Designing an antibody Fv against a DUF4371 domain-containing protein

Target sequence: MLDLALNSDFSVFLDESGDLASVSGREEFEQAVVILLTELMRNSAIGEFDETTIKQKLKLEASRVARRHDYLSSVDGIEVSPHDSDPHKYVLRINYKSNHVFEEAISE

Starting Fv: VH: EVQLVESGGGLVQPGGSLRLSCAASGFTDSIDAMHWVRQAPGKGLEWVAYIRSSTGFRSYADSVKGRFTISADTSKNTAYLQMNSLRAEDTAVYYCAREDEDKYDHFALAYWGQGTLVTVSS VL: DIQMTQSPSSLSASVGDRVTITCRASQSILDFLAWYQQKPGKAPKLLIYSASSLQSGVPSRFSGSGSGTDFTLTISSLQPEDFATYYCQQVYSISGTFGQGTKVEIK

Here is the predicted structure of the unmutated complex.
């Protein structure tokens, strides 16, 4: 499955051949998680919850994306933790059974 | 209006083979993901196999790995379960089932066929 | 594998009774739990998804609760058509494991 590759501001861009850049497989899954969690962080209702509840909601929704993309069996864990220096940011960490680690800061 | 119909069940001797079919109709798109679930007489439900044809991903229960192969033909909107080296304990009603792909995120099996009986006996 | 333990394995109840069936997972499955009803000779029918969400067309006397490892299906006022076997299923992994079932019989 292919999808459009996105910049951090969710805009599209061109590849070296001048075609719209794309993602597939693991990159597509990772991009889908980041997009969804970013949208959840922008939801005004999320600000009404404490840190523990926000962390649980983000982990749940990331796990749903992993299940949808058939990646849940490929990971050891999906963790969401508060950002070290910004209380409005969270860090998504996906630990794969292959020992690959994906990490991305989620804000807003 | 959506419907799943299994076929291909029957009586077979131990060590024999059968191929089950699951024809899908009434869905807006070609089938992509399909499950097989079985139920031995008087027993509970047991998940058997899964395919997502768009990615080629397949998964099997340990009890059938190496003996059963799931496949799909999207042009016919049909999934198949090839069952080889059948054993008496494979005797069951076999259901195909689908998640509700129009409903994001719940993964529960919203659509079930009526089942096809496989009997493995000498 | 994630094991699902249902209790009780059977129960007898009268029309109008409140019926409670429980399901326990061997590890956290978040809210990735479904409940099914099965009548003799019929395919299972989905009742509850995501632990607590009612499937379309299912009467409101059915409800689900729980998250993590402990889950409950409740029938608030049992009706004659509710005598059936009920199954939980974890849908956290693709190898979605079912509980062993709970048979609800008329007293």
């Amino acid at each position: 499955m292919l999808d459009l590759a996105l910049n951090s501001d969710f805009s599209v861009f061109l590849d070296e051949s001048g075609d719209l850049a794309s993602v597939s497989g693991r990159e597509e899954f990772e991009q889908a998680v980041v997009i969804l969690l970013t949208e959840l962080m922008r939801n005004s209702a999320i600000g009404e919850f404490d840190e523990t509840t926000i962390k649980q909601k983000l982990k749940l929704e990331a796990s749903r994306v992993a299940r949808r993309h058939d990646y849940l069996s490929s990971v050891d864990g999906i963790e969401v933790s508060p950002h070290d220096s910004d209380p409005h940011k969270y860090v998504l960490r996906i630990n794969y059974k292959s020992n690959h680690v994906f990490e991305e800061a989620i804000s807003e | 209006e959506v419907q799943l119909v299994e076929s291909g069940g029957g009586l077979v001797q131990p060590g024999g083979s059968l191929r089950l079919s699951c024809a899908a109709s009434g869905f807006t798109d070609s089938i992509d993901a399909m499950h097989w679930v079985r139920q031995a007489p008087g027993k509970g439900l047991e998940w058997v196999a899964y395919i997502r044809s768009s990615t080629g991903f397949r998964s099997y229960a340990d009890s059938v790995k190496g003996r059963f192969t799931i496949s799909a033909d999207t042009s016919k909107n049909t999934a198949y379960l090839q069952m080889n080296s059948l054993r008496a304990e494979d005797t069951a009603v076999y259901y195909c089932a689908r998640e509700d792909e129009d409903k994001y995120d719940h993964f529960a099996l919203a659509y079930w066929g009526q089942g096809t009986l496989v009997t493995v006996s000498s | 594998d994630i094991q699902m333990t249902q209790s009780p394995s059977s129960l007898s109840a009268s029309v109008g009774d409140r019926v409670t069936i429980t399901c326990r997972a061997s590890q956290s499955i978040l809210d990735f739990l479904a409940w099914y009803q099965q009548k003799p000779g019929k395919a299972p029918k989905l009742l509850i998804y995501s632990a607590s969400s009612l499937q379309s067309g299912v009467p409101s006397r059915f409800s689900g609760s729980g998250s993590g490892t402990d889950f409950t299906l409740t029938i608030s006022s049992l009706q004659p058509e509710d005598f059936a076997t009920y199954y939980c299923q974890q849908v956290y992994s693709i190898s979605g494991t079912f509980g062993q079932g709970t048979k609800v019989e008329i007293k």

The site comprises target L60, S63, R64, R67, R68 and L72 in helices, with M1 and D70 in loops. Numbering is sequential along each chain, and antibody residues are marked VH or VL. All structures and binding effects here are computed, and none is measured.

Each candidate makes replacements in the working design, the best so far, and is compared with it. We begin with the starting Fv.

Problem. Is VH F57Y favourable or unfavourable for binding?

Solution. Neither; it is predicted to be about neutral. Both rings pack against target D70, so the added hydroxyl seems to contribute little. The working design stays.

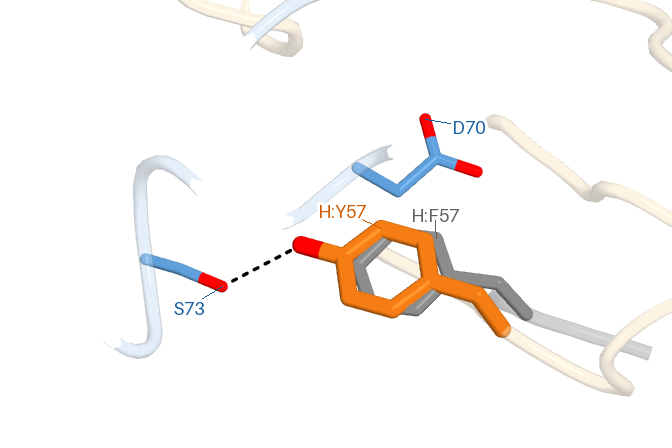
VH F57Y beside target D70 and S73, with the old side chain gray, the new one orange and target residues blue. Only one of the repeated predictions is pictured each time, with dashes for its possible hydrogen bonds; the discussion ignores those that don't recur across predictions.

Problem. Would VH S54E/E99Q with VL V91P make the binder better?

Solution. Probably not; it looks far worse. VH S54 grazes target M1, VH E99 forms a salt bridge with target R67, and the VL V91 backbone hydrogen-bonds to that arginine. The candidate has no reliable modelled position, and blame cannot be divided.

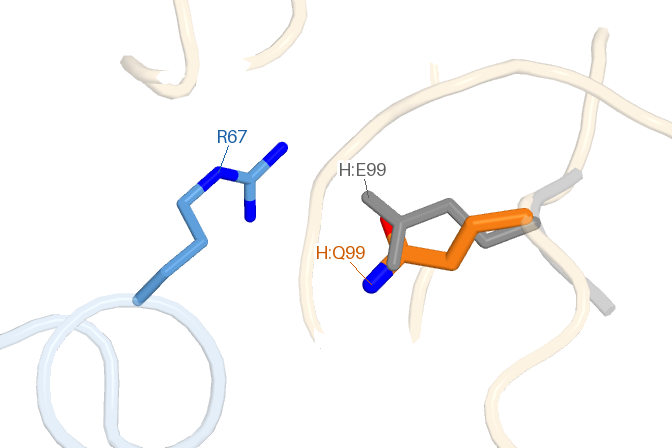
VH E99Q overlaid on the earlier pose, near target R67.

Problem. Does VL V91P/Y92W/S95D help the binder stick?

Solution. Yes, predicted binding improves, and this becomes the working design. VL P91 keeps the backbone hydrogen bond to target R67. Where VL Y92 packed against target L72, the larger tryptophan also reaches S63 and R64, and its backbone hydrogen-bonds to R67. VL 95 makes no steady contact either way.

Nearby, VL I94 gains packing against target R67, while VL D31 loses its salt bridge to target R64. Broader aromatic coverage may explain the gain, but no replacement is isolated.

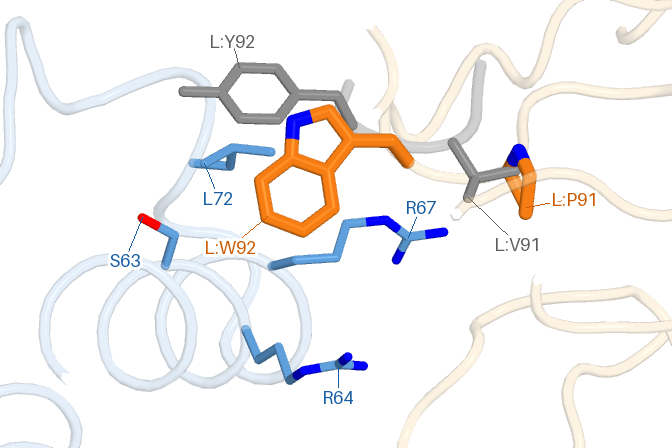
VL V91P/Y92W with target S63, R64, R67 and L72.

Problem. With VH S54D/F57L and VL I94F, is binding tightened or loosened?

Solution. Greatly loosened, by prediction, with no dependable placement. VH 57 loses the ring lying against target D70, VH 54 gains a charge near target M1, and VL 94 gains bulk where it packs against target R67 and D70. Any could disturb the fit.

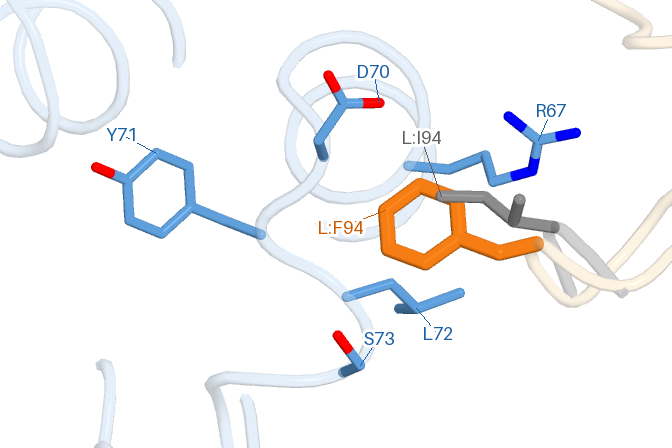
VL I94F overlaid on the earlier pose, near target R67, D70 and L72.

Problem. What does VH Y50E/R52T/T55P do to affinity?

Solution. It sharply reduces predicted affinity, leaving the pose uncertain. VH Y50 hydrogen-bonds to target D70, which VH T55 only brushes. VH R52 forms a salt bridge with D70 and hydrogen-bonds to the target R68 backbone. Removing that positive partner while adding an acid plausibly disfavours D70.

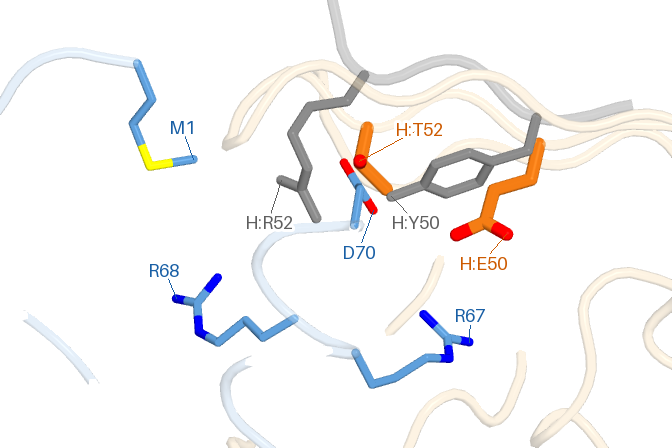
VH Y50E/R52T overlaid on the earlier pose, near target R68 and D70.

Problem. Is binding stronger or weaker with VH S54Q/T55W/F57Y?

Solution. Much weaker, as modelled, and no clear pose emerges. VH F57Y looked neutral earlier, so suspicion falls on VH S54 and T55. They only skim target M1 and D70 respectively, but may lack room to grow.

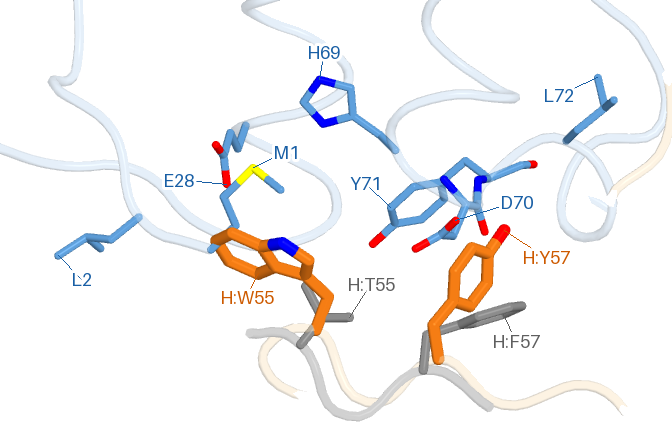
VH T55W/F57Y overlaid on the earlier pose, near target M1, H69 and D70.

Problem. Is VH Y50R/Y104Q with VL F32L favourable or unfavourable?

Solution. Very unfavourable, in the prediction, with no trustworthy placement. Arginine might seem to suit target D70, but it displaces a tyrosine that both packs and hydrogen-bonds there. VL F32L also removes a ring from target L60 and R64, while VH Y104 has no steady contact to lose. Either interface ring could matter.

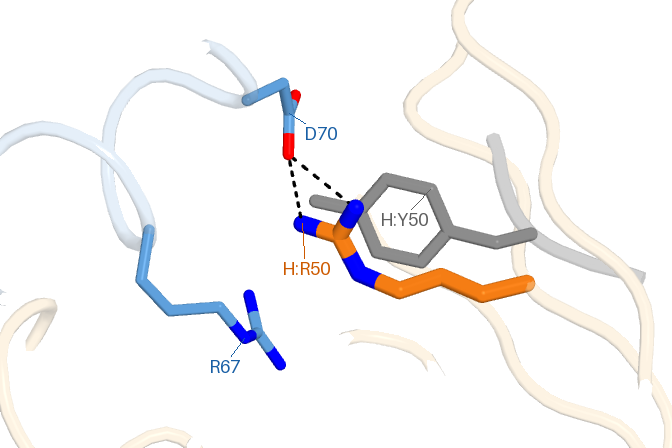
VH Y50R with target R67 and D70.

Problem. Would VH Y50D/Y104W/D105E make a better binder?

Solution. Probably not; it looks much worse, and its pose is unresolved. Aspartate at VH 50 could repel target D70. VH D105 has a salt bridge to target R68 and a backbone hydrogen bond to target R64, and glutamate keeps its charge but changes its reach. These effects cannot be separated from enlarging VH 104.

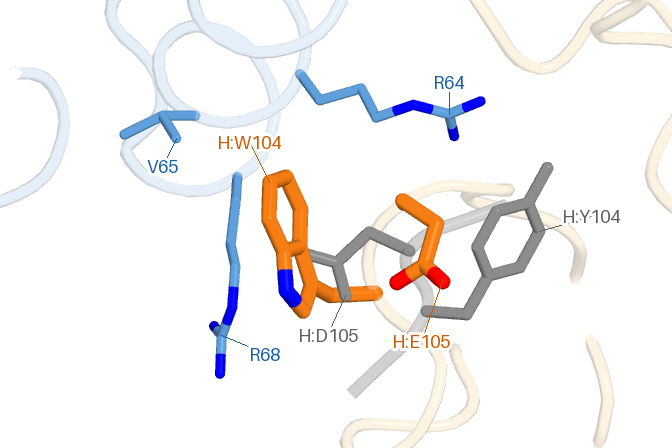
VH Y104W/D105E overlaid on the earlier pose, near target R64, V65 and R68.

Problem. Does VH S54E alone improve binding?

Solution. No, predicted binding is far worse, with no settled pose. The serine's faint contact with target M1 does not explain this. Perhaps the loop needs a small residue here, which would fit the earlier candidates changing this position.

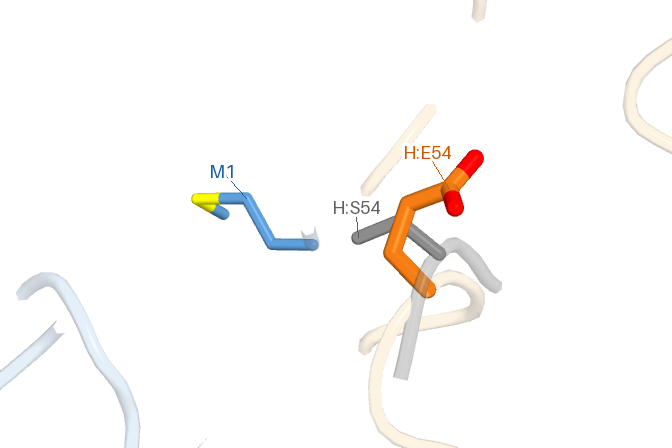
VH S54E overlaid on the earlier pose, near target M1.

Problem. Does VL L30Y tighten or loosen binding?

Solution. It tightens modelled binding and joins the working design. The leucine now only grazes target L60, whereas tyrosine packs against it, probably because the ring extends further towards this hydrophobic side chain. VH D105 also gains packing against target R64.

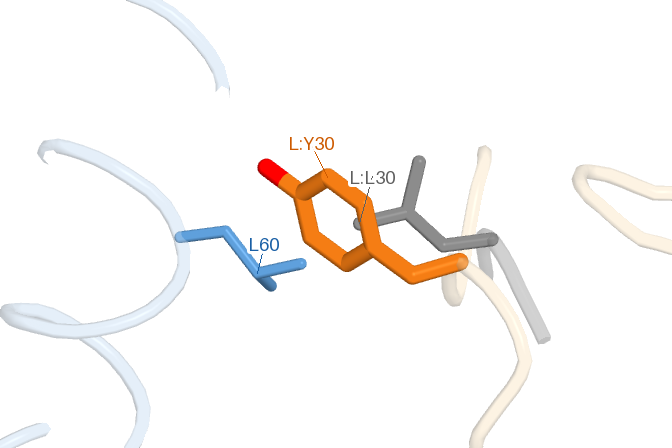
VL L30Y with target L60.

Problem. What does VL S93T do to affinity?

Solution. It lowers predicted affinity greatly, and the Fv cannot be placed with confidence. The serine only brushes target R67 and L72, so the contacts do not explain such a cost for an added methyl group.

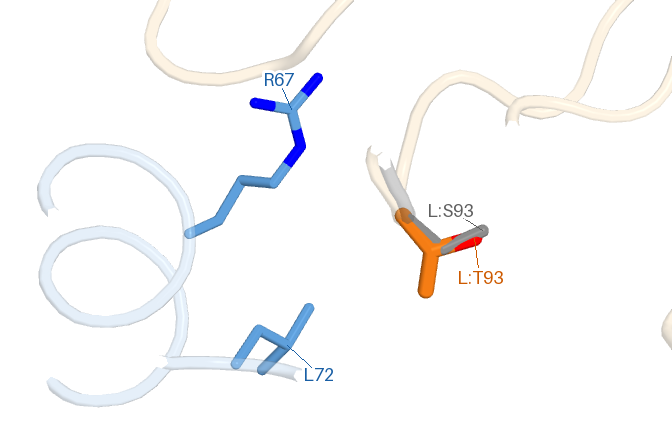
VL S93T overlaid on the earlier pose, near target R67 and L72.

Problem. Stronger or weaker: how does VH E99Q alone bind?

Solution. Far weaker, by computation, with no reliable pose. Glutamine has glutamate's shape but lacks the charge for the salt bridge to target R67. That loss may matter in this setting.

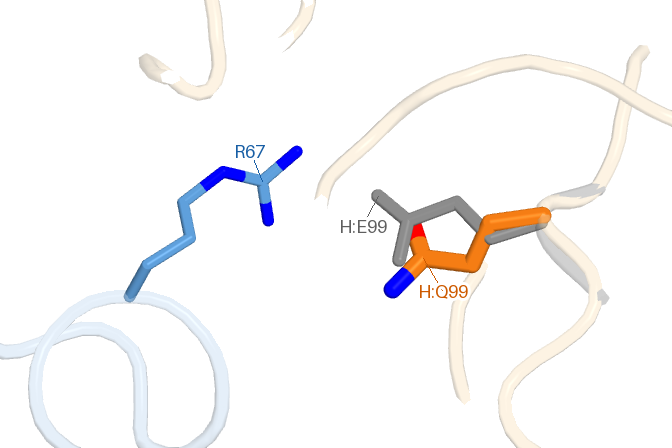
VH E99Q overlaid on the earlier pose, near target R67.

Problem. Is VH S54E/E99Q with VL S93T favourable or unfavourable?

Solution. It is predicted to be very unfavourable, like each replacement alone, and its placement is unclear. In the working design, VH S54 now packs against target M1 and shares a backbone hydrogen bond with it. That contact and the salt bridge to target R67 are both at stake.

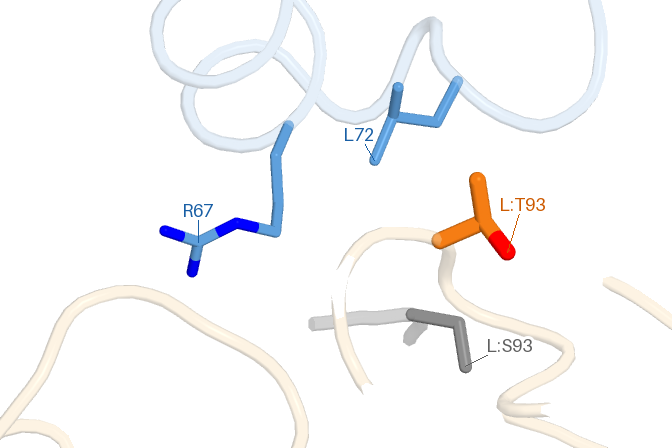
VL S93T with target R67 and L72.

Problem. Would VH E99Q/A110D with VL S93T make the binder better?

Solution. Probably, yes, and it becomes the working design. VH Q99 hydrogen-bonds to target R67 in place of the salt bridge, and VL T93 brushes target R67 and L72 as serine did. VH 110 has no steady contact before or after.

The contacts do not explain why two replacements that fare badly alone do well here. VH D110 might compensate through loop shape or overall charge, but it is never tried alone. Evidently the salt bridge is not always required.

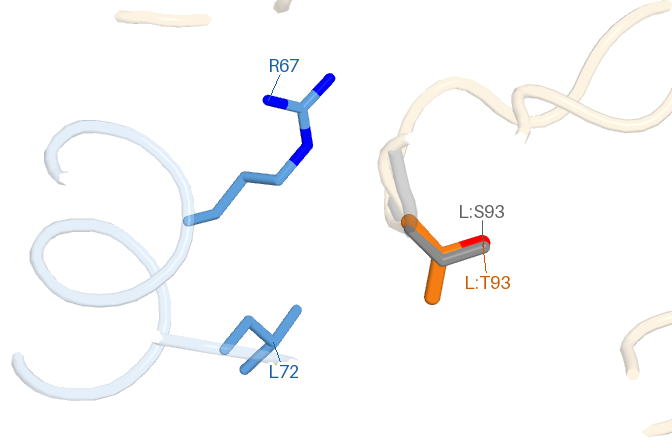
VL S93T beside target R67 and L72.

Problem. Does VH D32N/S54E/H106N help the binder stick?

Solution. No, predicted binding is much worse, and the pose shifts. VH 54 just touches target M1 as either residue, and the other positions have no steady contact before or after. VH S54E is the likely suspect given its result alone, though the contacts show no cause.

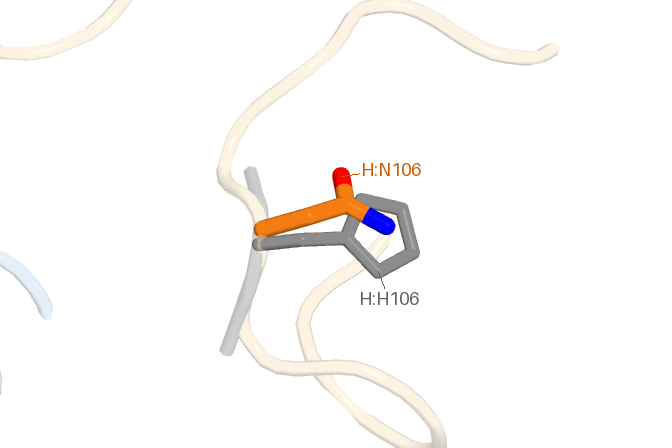
VH H106N, with no target residue close enough to draw.

Problem. With VH F57E/Q99N/F107Y, is binding tightened or loosened?

Solution. Loosened a great deal, the model suggests, with no firm placement. VH F57E puts an acid where a ring meets target D70. The shorter VH N99 may not reach target R67, and VH F107Y adds a hydroxyl to a ring packed among target R64, R67 and R68. Each is a possible cause.

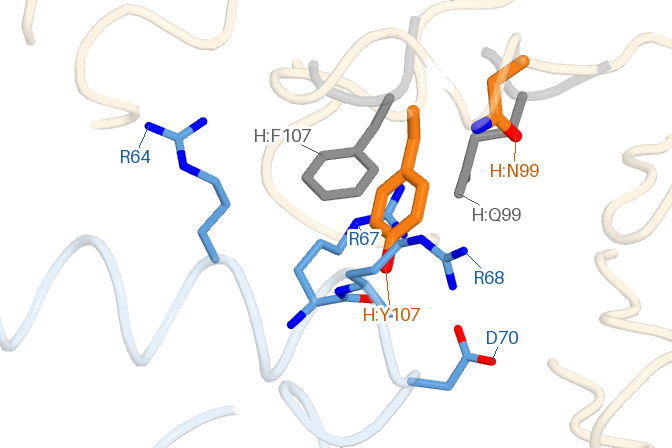
VH Q99N/F107Y overlaid on the earlier pose, near target R64, R67 and R68.

Problem. What does VH S54K with VL P91F/I94L do to affinity?

Solution. It cuts predicted affinity heavily and leaves the pose in doubt. VH 54 again grows beside target M1. VL P91 hydrogen-bonds to target R67 through its backbone and VL I94 packs against it, so reshaping both could upset that fit. The working design stays.

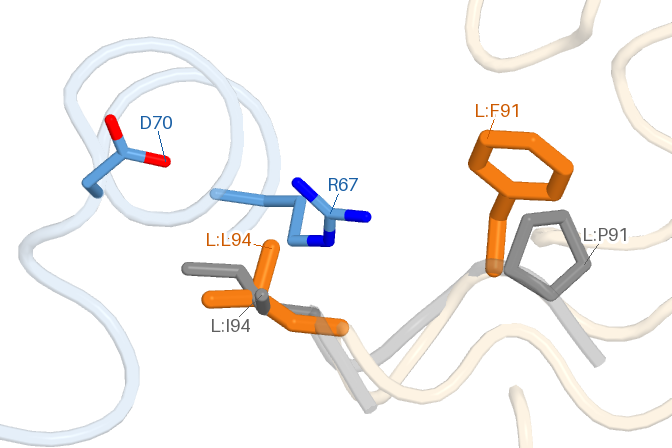
VL P91F/I94L with target R67 and D70.

The best design carries VH E99Q/A110D and VL L30Y/V91P/Y92W/S93T/S95D. It is predicted to bind far better than the start, with moderate confidence in its interface.

Final Fv: VH: EVQLVESGGGLVQPGGSLRLSCAASGFTDSIDAMHWVRQAPGKGLEWVAYIRSSTGFRSYADSVKGRFTISADTSKNTAYLQMNSLRAEDTAVYYCARQDEDKYDHFALDYWGQGTLVTVSS VL: DIQMTQSPSSLSASVGDRVTITCRASQSIYDFLAWYQQKPGKAPKLLIYSASSLQSGVPSRFSGSGSGTDFTLTISSLQPEDFATYYCQQPWTIDGTFGQGTKVEIK

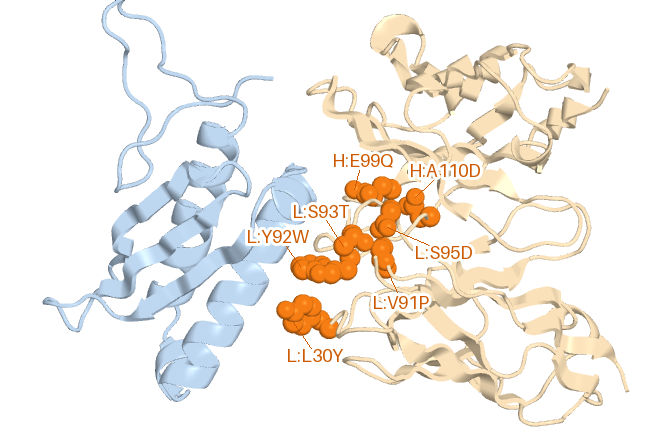
The final complex, with the target pale blue, the binder pale orange and side chains that differ from the start as orange spheres.

The predictions favour aromatic packing along the target helix: VL Y30 on target L60, VL F32 on R64, VL W92 across S63, R64 and L72, and VH F107 among R64, R67 and R68. Of these, only VL Y30 is shown to help on its own.

Target R67 takes hydrogen bonds from VH Q99 and the backbones of VL P91 and W92, with VL I94 packed alongside. Target R68 pairs with acidic VH E101 and D105. Target D70 suits the hydrogen-bonding ring of VH Y50, the positive charge of VH R52 and an aromatic at VH 57.

The predictions argue against replacing the small VH S54, especially with glutamate, and, on evidence from combined replacements only, against placing acids beside target D70. They favour keeping VH E99Q/A110D and VL S93T together, since VH E99Q and VL S93T each fare badly alone.